# Editing a nanobody against a DUF4920 protein

The target was a DUF4920 domain-containing protein from Verrucomicrobiota, possibly a single domain of it.

Target sequence: MRITLLLPLCLFLVTGCHHAPRNVLGKPPRGPQYSILSIKAGTTPPQVCLRGVMIEKCPVAGCWFRLRDSTGVIKVDTKAAGFVVVNVPVQQTLTVAGKVALDGDDVVIQASGIRY

The starting binder was a 125-residue nanobody that had no reliable modelled position on the target.

Starting sequence: QVQLVESGGGVVQPGRSLRLSCAASGSLSRLVIMGWYRQAPGKQRELVASIDIRKGTENYADSVKGRFTISRDNSKNTMYLQMNSLKPEDTAVYYCYAVRTTKSKSPISPLEYYWGQGTQVTVSS

Backbone model:
Amino acid sequence: MRITLLLPLCLFLVTGCHHAPRNVLGKPPRGPQYSILSIKAGTTPPQVCLRGVMIEKCPVAGCWFRLRDSTGVIKVDTKAAGFVVVNVPVQQTLTVAGKVALDGDDVVIQASGIRY
Amino acid sequence: QVQLVESGGGVVQPGRSLRLSCAASGSLSRLVIMGWYRQAPGKQRELVASIDIRKGTENYADSVKGRFTISRDNSKNTMYLQMNSLKPEDTAVYYCYAVRTTKSKSPISPLEYYWGQGTQVTVSS
């Protein structure tokens, strides 16, 4: 699998080529962090940050992953933000920013960016 | 457009009970979660209890498990929080909240959040 689709997007977003942040994908996460439990309970703002461990990711394209914190597990979808997590290892601790949404019956995060 | 109005707060002695009510009105289609959070002065809000309306799954904060019970009366569009064995640590403003889906062309649907104005619960001698 090639990552050629990501290369033009990265060049488009970064004018200082040699200083691109290697530990950030998408928009850098900013703002207060919330627990997965609070997010699933609907007590947070619609846009959130959260921090946890990547315990699983899509084996094909890396367009989703599962994040665990001390309160639970949540699926994070990266498709709308135009990045993939193929080069982020499972068990990596990371911070996610995104919107709270439903995928069928499941509360998910539509990521805008991650930091690891 | 969901309006939520809490009632039933008050001052009680430790070990006593209170029952909070949350009356919902407005556009109540597509509700997916209702619940309670609380905030004590100088502290961040915390989940107390919630219910997934479609699945019926109830969630409770560890600090209230076994003491608090969430329930609904669909004929009155009212949600309740039964609070037993109250402790001074339960003193807070209690807020009702609700979550509704928006219509979406994609399988992932953004959420709308609605909050009540709160009712004070004070547990003291």

Nothing was measured in a lab: every structure was predicted, and every effect was judged from the computed interface. Each mutant was built on the best design so far, called the parent, and compared with it. Residues are numbered sequentially along each chain, rather than by an antibody scheme.

## 1. p.Arg54Thr

The p.Arg54Thr mutant was predicted to bind more weakly than the parent and was dropped. The edit replaced a long, positive CDR2 side chain with a short, neutral one. Neither version docked convincingly, so no contact could account for the difference.

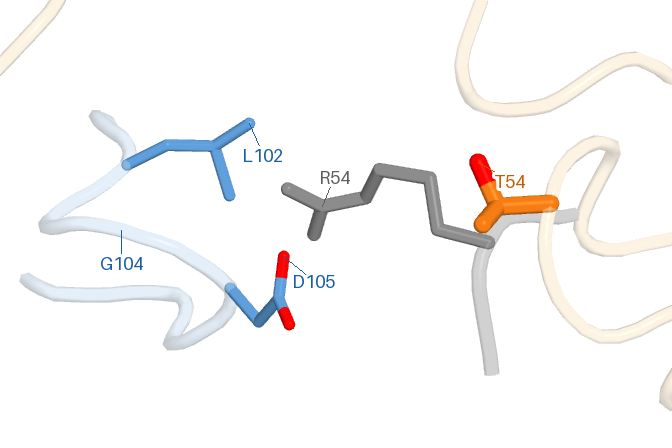
The p.Arg54Thr edit by target Leu102, Gly104 and Asp105, with the old side chain gray, the new one orange and the target's residues blue. Only one of the repeated predictions is pictured each time, with dashes for its possible hydrogen bonds; some don't hold up in repeat predictions, and the text doesn't count them.

## 2. p.Tyr97Ala/p.Leu111Phe

The p.Tyr97Ala/p.Leu111Phe form gripped the target less tightly in the model, and the parent stayed. CDR3 lost an aromatic ring at one position and gained one at another. With the pose still unsettled, the cause remained unclear.

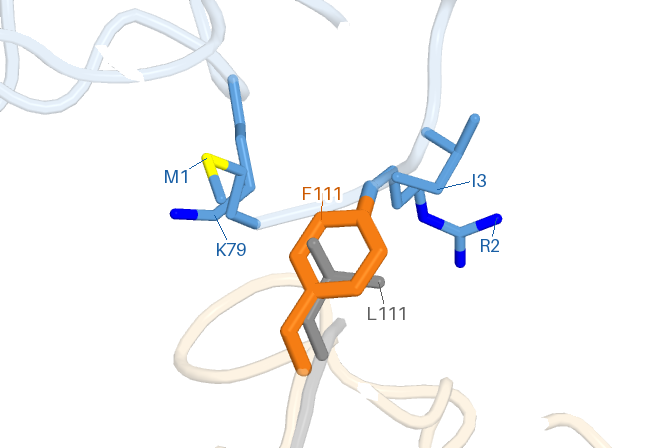
The p.Leu111Phe edit near target Met1, Arg2, Ile3 and Lys79, with the old binder laid onto the new pose.

## 3. p.Arg54Ser/p.Pro107Thr

Predicted binding of p.Arg54Ser/p.Pro107Thr fell short of the parent's, so it was set aside. Small hydroxyl-bearing residues replaced the CDR2 arginine and a CDR3 proline. Again there was no dependable interface to interpret.

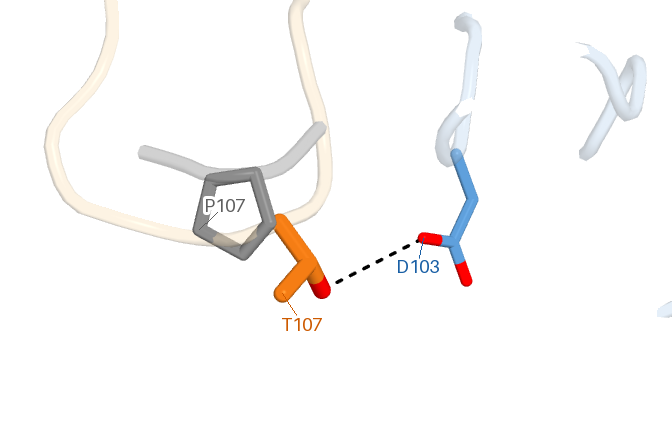
The p.Pro107Thr edit beside target Asp103.

## 4. p.Pro107Arg

With p.Pro107Arg swapped in, the nanobody became a far stronger predicted binder and the new parent. A well-defined pose appeared, in which the new CDR3 arginine lay against target Asp103 and formed a salt bridge with it, despite the like charge of target Lys75 nearby.

Removing proline may also have freed the backbone, but threonine here had not settled the pose in mutant 3. That pointed to arginine's reach and charge as the likely advantage.

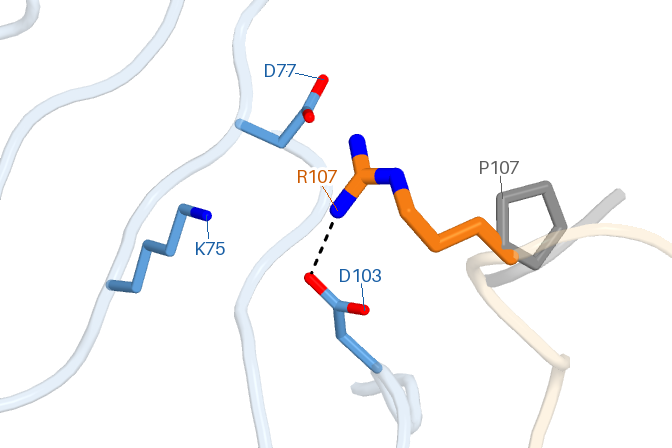
The p.Pro107Arg edit with target Lys75, Asp77 and Asp103.

## 5. p.Val32Met/p.Ile108His

For p.Val32Met/p.Ile108His, computed binding was far weaker than the parent's, and the edits were discarded. In the parent, CDR1 Val32 only grazed target Leu102, while CDR3 Ile108 rested on target Asp77, Asp103 and Gln110. The mutant had no reliable pose. A polar ring might fit poorly where the branched isoleucine had sat, though the longer methionine could also have been responsible.

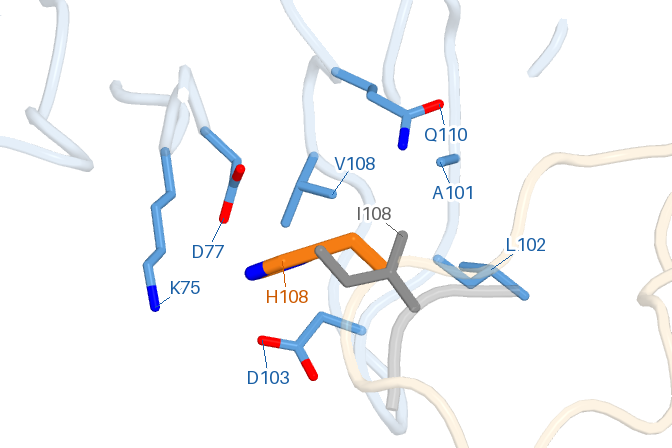
The p.Ile108His edit among target residues including Asp77, Asp103 and Gln110.

## 6. p.Thr101Ser/p.Ser109Arg

The p.Thr101Ser/p.Ser109Arg form was predicted to hold the target more tightly and became the parent. Both edits lay in CDR3. Arg109 kept the serine's backbone-to-backbone hydrogen bond with Leu102, on a target strand, and added a hydrogen bond to the backbone of target Gly104. The smaller Ser101 only brushed Leu102, where threonine had packed against it. The added bond was a plausible source of the gain, but neither edit was tested alone.

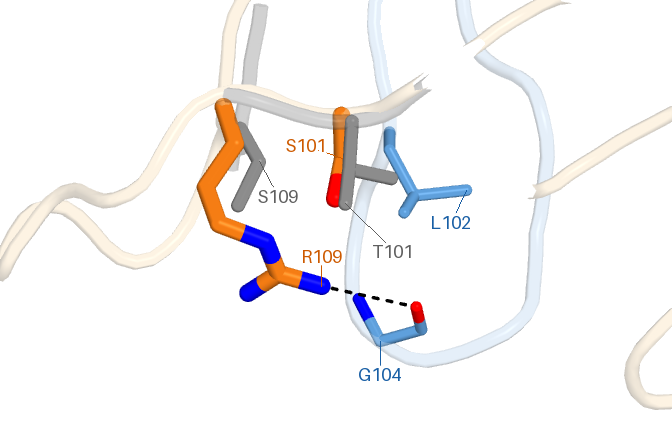
The p.Thr101Ser/p.Ser109Arg edits with target Leu102 and Gly104.

## 7. p.Arg54Lys/p.Tyr97Ser

Modelled binding of p.Arg54Lys/p.Tyr97Ser lagged far behind the parent's, and it went no further. Lys54 preserved the arginine's salt bridge to target Asp105, but lost its packing there and its hydrogen bond to the target's Gly104 backbone.

Binder Tyr97 had covered target Ala41, Gly42 and Thr43, where a helix gives way to a loop, and hydrogen-bonded to the Ala41 backbone. Serine made no lasting contact, presumably being too short. Either set of losses could have mattered.

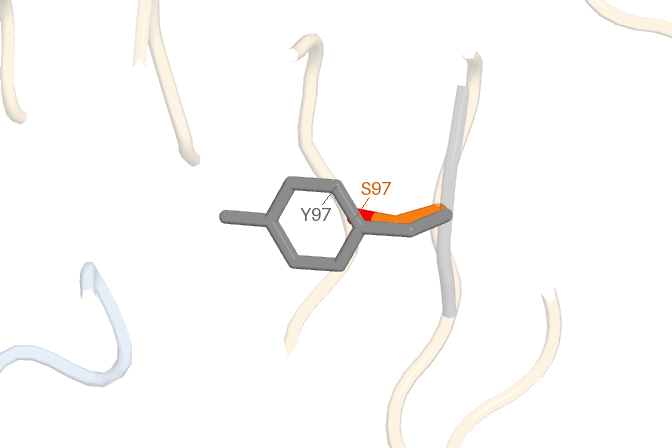
The p.Tyr97Ser edit, with the old binder laid onto the new pose and no target residue close enough to draw.

## 8. p.Arg54Met/p.Asn59Ile

Introducing p.Arg54Met/p.Asn59Ile gave a stronger predicted binder, which took over as parent. In CDR2, Met54 gave up the salt bridge to target Asp105 and the hydrogen bond to Gly104, and packed against target Leu102 and Asp105. Ile59 touched both Leu37 and Ala41 on the target helix, where asparagine had reached only Leu37. Binder Leu47, in the framework, lost its contact with Leu37.

Hydrophobic packing seemed to outweigh the lost polar bonds, although the credit could not be divided between the edits.

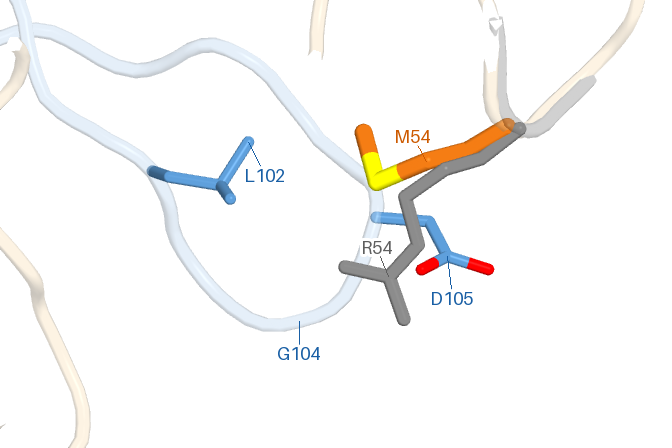
The p.Arg54Met edit with target Leu102, Gly104 and Asp105.

## 9. p.Ser50Tyr/p.Lys55Glu

The p.Ser50Tyr/p.Lys55Glu mutant was computed to bind far more weakly than the parent, which was retained. In CDR2, Tyr50 touched target Ala41 as serine had. Lys55 had lain against target Asp105 and formed a salt bridge with Asp106, whereas glutamate made no stable contact, as one might expect of an acid facing acids. Binder Ile59 also came away from target Leu37 and Ala41. Charge reversal was the obvious suspect, though this pair could not establish it.

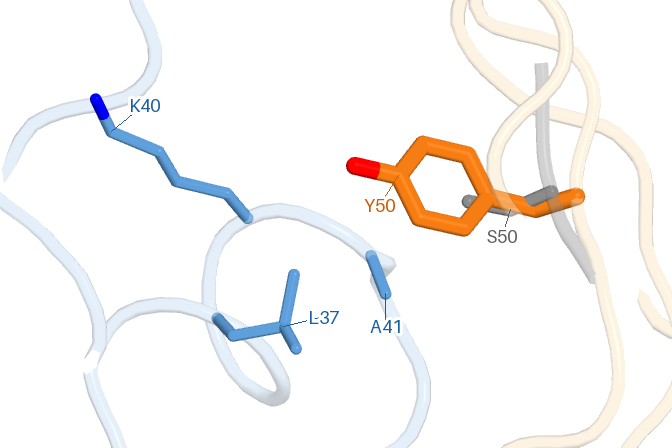
The p.Ser50Tyr edit with target Leu37, Lys40 and Ala41.

## 10. p.Ile33Tyr/p.Tyr113Ser

The p.Ile33Tyr/p.Tyr113Ser form had a much looser predicted grip and was not kept. In CDR1, Tyr33 added target Lys40 to the isoleucine's contact with Ala41. In CDR3, Ser113 merely skimmed target Thr44, where tyrosine had lain on Gly42 and Pro46.

Elsewhere, binder Leu111 gained a backbone hydrogen bond with target Val100 and packing on Leu102. However, binder Leu47 and Ser50 left target Ala41, and binder Met54 left Asp105. Added bulk at the helix, a missing ring at the loop, or both may have shifted the fit.

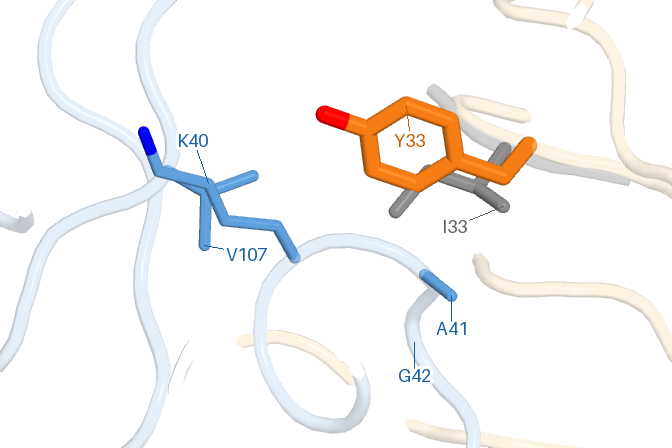
The p.Ile33Tyr edit with target Lys40, Ala41, Gly42 and Val107.

## 11. p.Leu111Ala

Computed binding of p.Leu111Ala was far below the parent's, and the leucine stayed. This CDR3 side chain had packed against Val100 and Ala101 on the target strand. Alanine touched target Leu102 instead, while binder Tyr113 picked up Val100. A methyl group apparently could not replace leucine's cover of this hydrophobic patch.

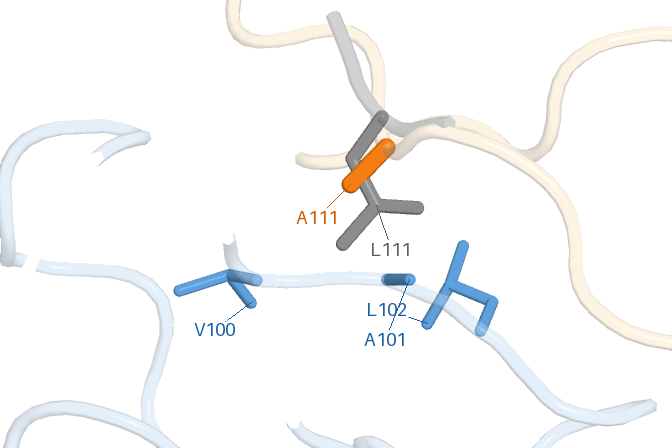
The p.Leu111Ala edit with target Val100, Ala101 and Leu102.

## 12. p.Leu111Val

Swapping in p.Leu111Val left a weaker predicted binder, also dropped, though the loss was milder than with alanine. Valine reached target Val100, Ala101 and Leu102, so the contacts alone did not explain the decline. The order of leucine, then valine, then alanine suggested that filling the space mattered more than touching additional neighbours.

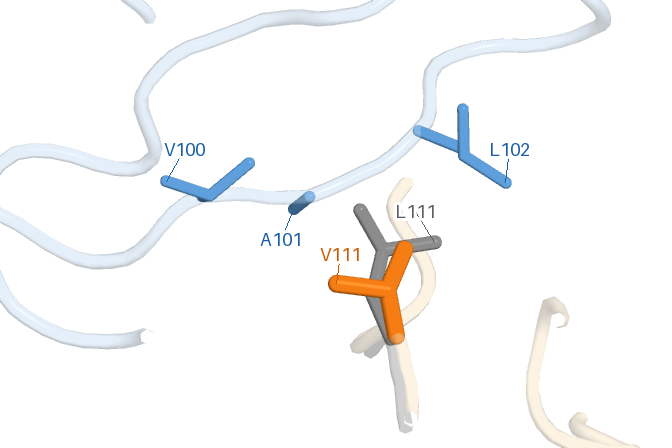
The p.Leu111Val edit with target Val100, Ala101 and Leu102.

## 13. p.Ser101Ala

For p.Ser101Ala, predicted binding was on par with the parent's, and the parent was kept. Serine and alanine both made only glancing contact with target Leu102, so the hydroxyl at this CDR3 position seemed to contribute little.

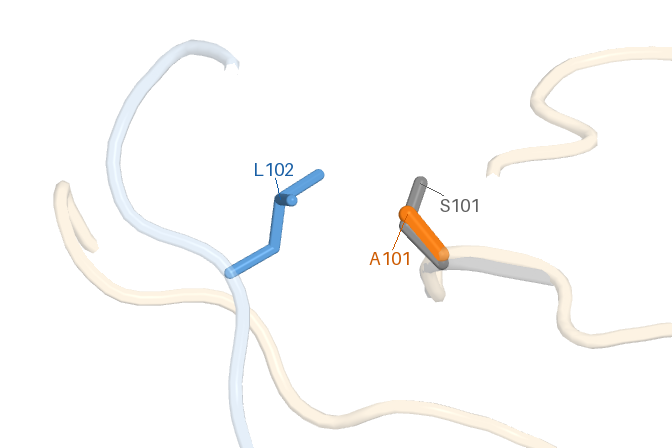
The p.Ser101Ala edit beside target Leu102.

## 14. p.Ile108Leu/p.Leu111Asn

The p.Ile108Leu/p.Leu111Asn form held the target far less tightly in the model and was discarded. The parent's Ile108 had packed on target Asp77, Asp103 and Gln110, and its Leu111 on Val100 and Ala101. The mutant no longer docked reliably. A polar amide on that hydrophobic patch was a likely liability, but the altered branching at binder position 108 may have contributed.

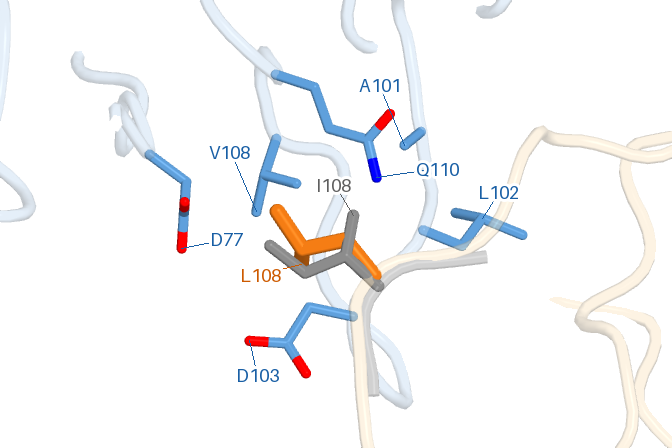
The p.Ile108Leu edit among target residues including Asp77, Asp103 and Gln110.

## 15. p.Ser50Tyr/p.Ile59Leu

Modelled binding of p.Ser50Tyr/p.Ile59Leu roughly matched that of the parent, which remained in place. Tyr50 again kept the contact with target Ala41. Leu59 held target Leu37 but not Ala41, and binder Leu47 lost target Thr43. Since tyrosine was tolerated here, the charge reversal at binder position 55 became the likelier cause of the loss in mutant 9.

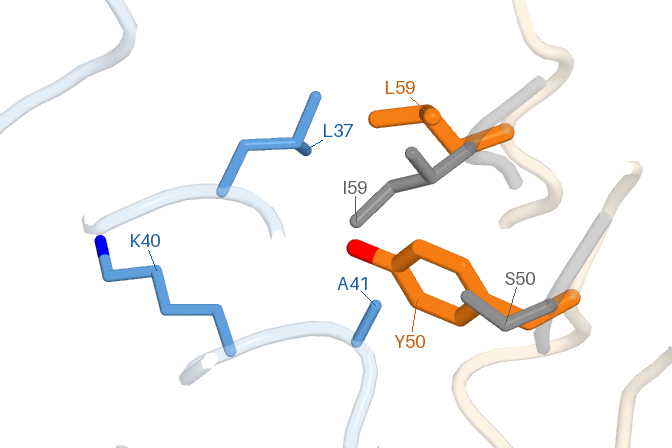
The p.Ser50Tyr/p.Ile59Leu edits with target Leu37, Lys40 and Ala41.

## 16. p.Tyr97Arg

With p.Tyr97Arg, the nanobody ended up a far weaker predicted binder, and the tyrosine was retained. Arginine hydrogen-bonded to the backbone of target Gly42, Thr43 and Thr44 and still packed on Gly42 and Thr43. Binder Tyr37 gained a bond to the target's Ala41 backbone and a contact with Thr43.

Yet position 97 lost both its packing and its hydrogen bond at Ala41, and binder Ile59 lost Ala41 too. The extra polar bonds apparently could not replace tyrosine's fit at the helix end.

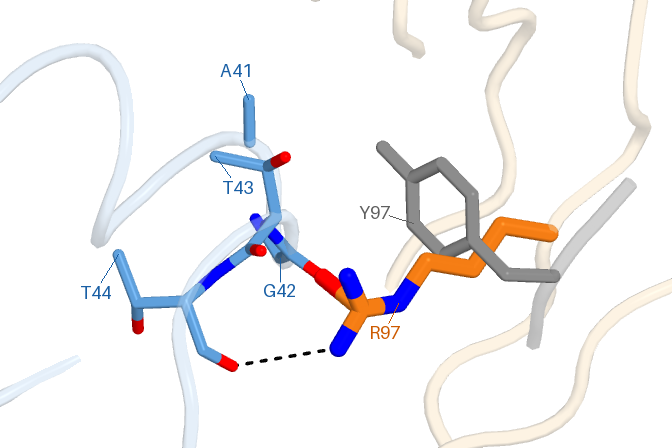
The p.Tyr97Arg edit with target Ala41, Gly42, Thr43 and Thr44.

## 17. p.Ile33Val/p.Lys55Ala

The p.Ile33Val/p.Lys55Ala mutant was predicted to bind far more weakly than the parent and was not carried forward. It trimmed the side chain resting on target Ala41 and removed the lysine that had met target Asp105 and Asp106. No trustworthy pose remained. This fitted a need for positive charge at binder position 55, though the valine's share was unknown.

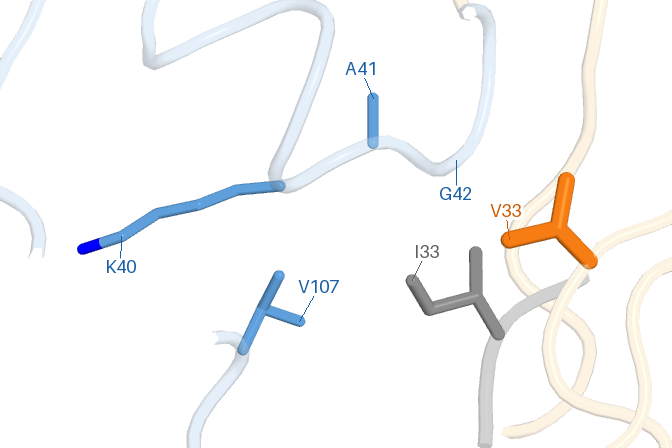
The p.Ile33Val edit with target Lys40, Ala41, Gly42 and Val107.

## 18. p.Tyr97Phe/p.Arg107Gly

The p.Tyr97Phe/p.Arg107Gly form had a far weaker computed hold, so the parent stood. Phe97 preserved the packing on target Ala41, Gly42 and Thr43 but, lacking a hydroxyl, lost the bond to the Ala41 backbone. Gly107 lost the salt bridge to target Asp103 and scarcely touched it or Leu102. New packing of binder Arg109 on Leu102 did not compensate. Mutant 4 made the missing arginine a strong suspect, without clearing the phenylalanine.

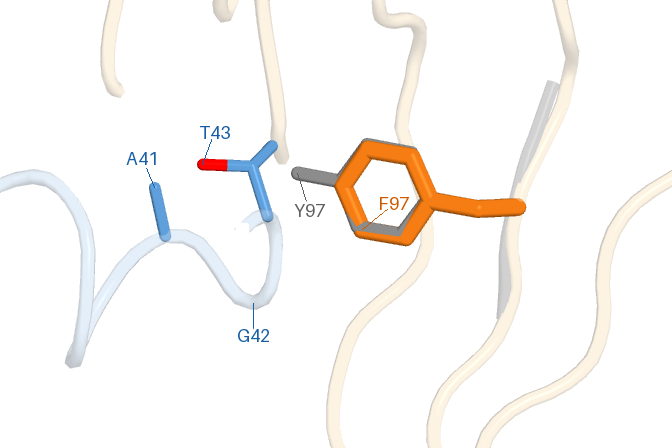
The p.Tyr97Phe edit with target Ala41, Gly42 and Thr43.

## The best design

The best design was mutant 8, carrying p.Arg54Met/p.Asn59Ile/p.Thr101Ser/p.Pro107Arg/p.Ser109Arg. It was predicted to bind far better than the starting nanobody, with a confidently modelled interface.

Final sequence: QVQLVESGGGVVQPGRSLRLSCAASGSLSRLVIMGWYRQAPGKQRELVASIDIMKGTEIYADSVKGRFTISRDNSKNTMYLQMNSLKPEDTAVYYCYAVRSTKSKSRIRPLEYYWGQGTQVTVSS

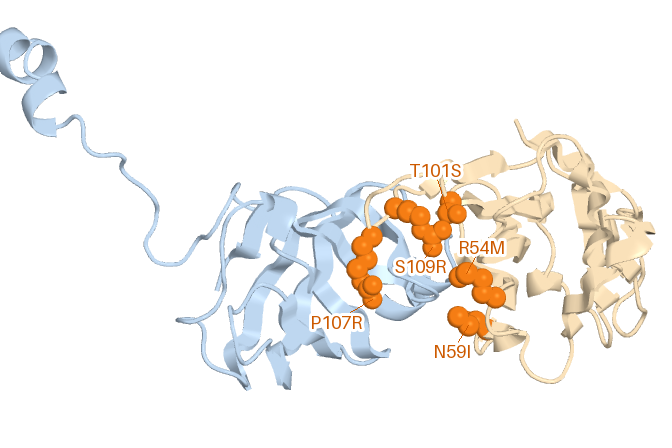
The whole final complex, with the target pale blue, the binder pale orange and side chains that differ from the start as orange spheres.

## What this target wants

Along the target's stretch from Val100 to Asp106, the predictions favored positive charge at the acids and nonpolar cover beside them. Binder Arg107 paired with target Asp103, and Lys55 with Asp106, while Arg109 bonded to the backbone of Leu102 and Gly104. Binder position 111 did best with leucine over target Val100 and Ala101, and Ile108 sat against target Asp77, Asp103 and Gln110. Charge was not needed everywhere, since binder Met54 served well on target Leu102 and Asp105.

At the target's helix and following loop, the predictions favored close packing around Ala41. Binder Tyr97 supplied a ring and a hydrogen bond, supported by Ile33, Leu47 and Ile59, with Tyr113 on target Gly42 and Pro46. Binder positions 50 and 101 had some latitude, and leucine was tolerated at 59.

The single edits argued most clearly against shrinking binder Leu111 or replacing Tyr97 with arginine. Paired edits, less conclusively, warned against removing the positive charge at 55 or 107 and against disturbing Ile33, Ile108 or Tyr113.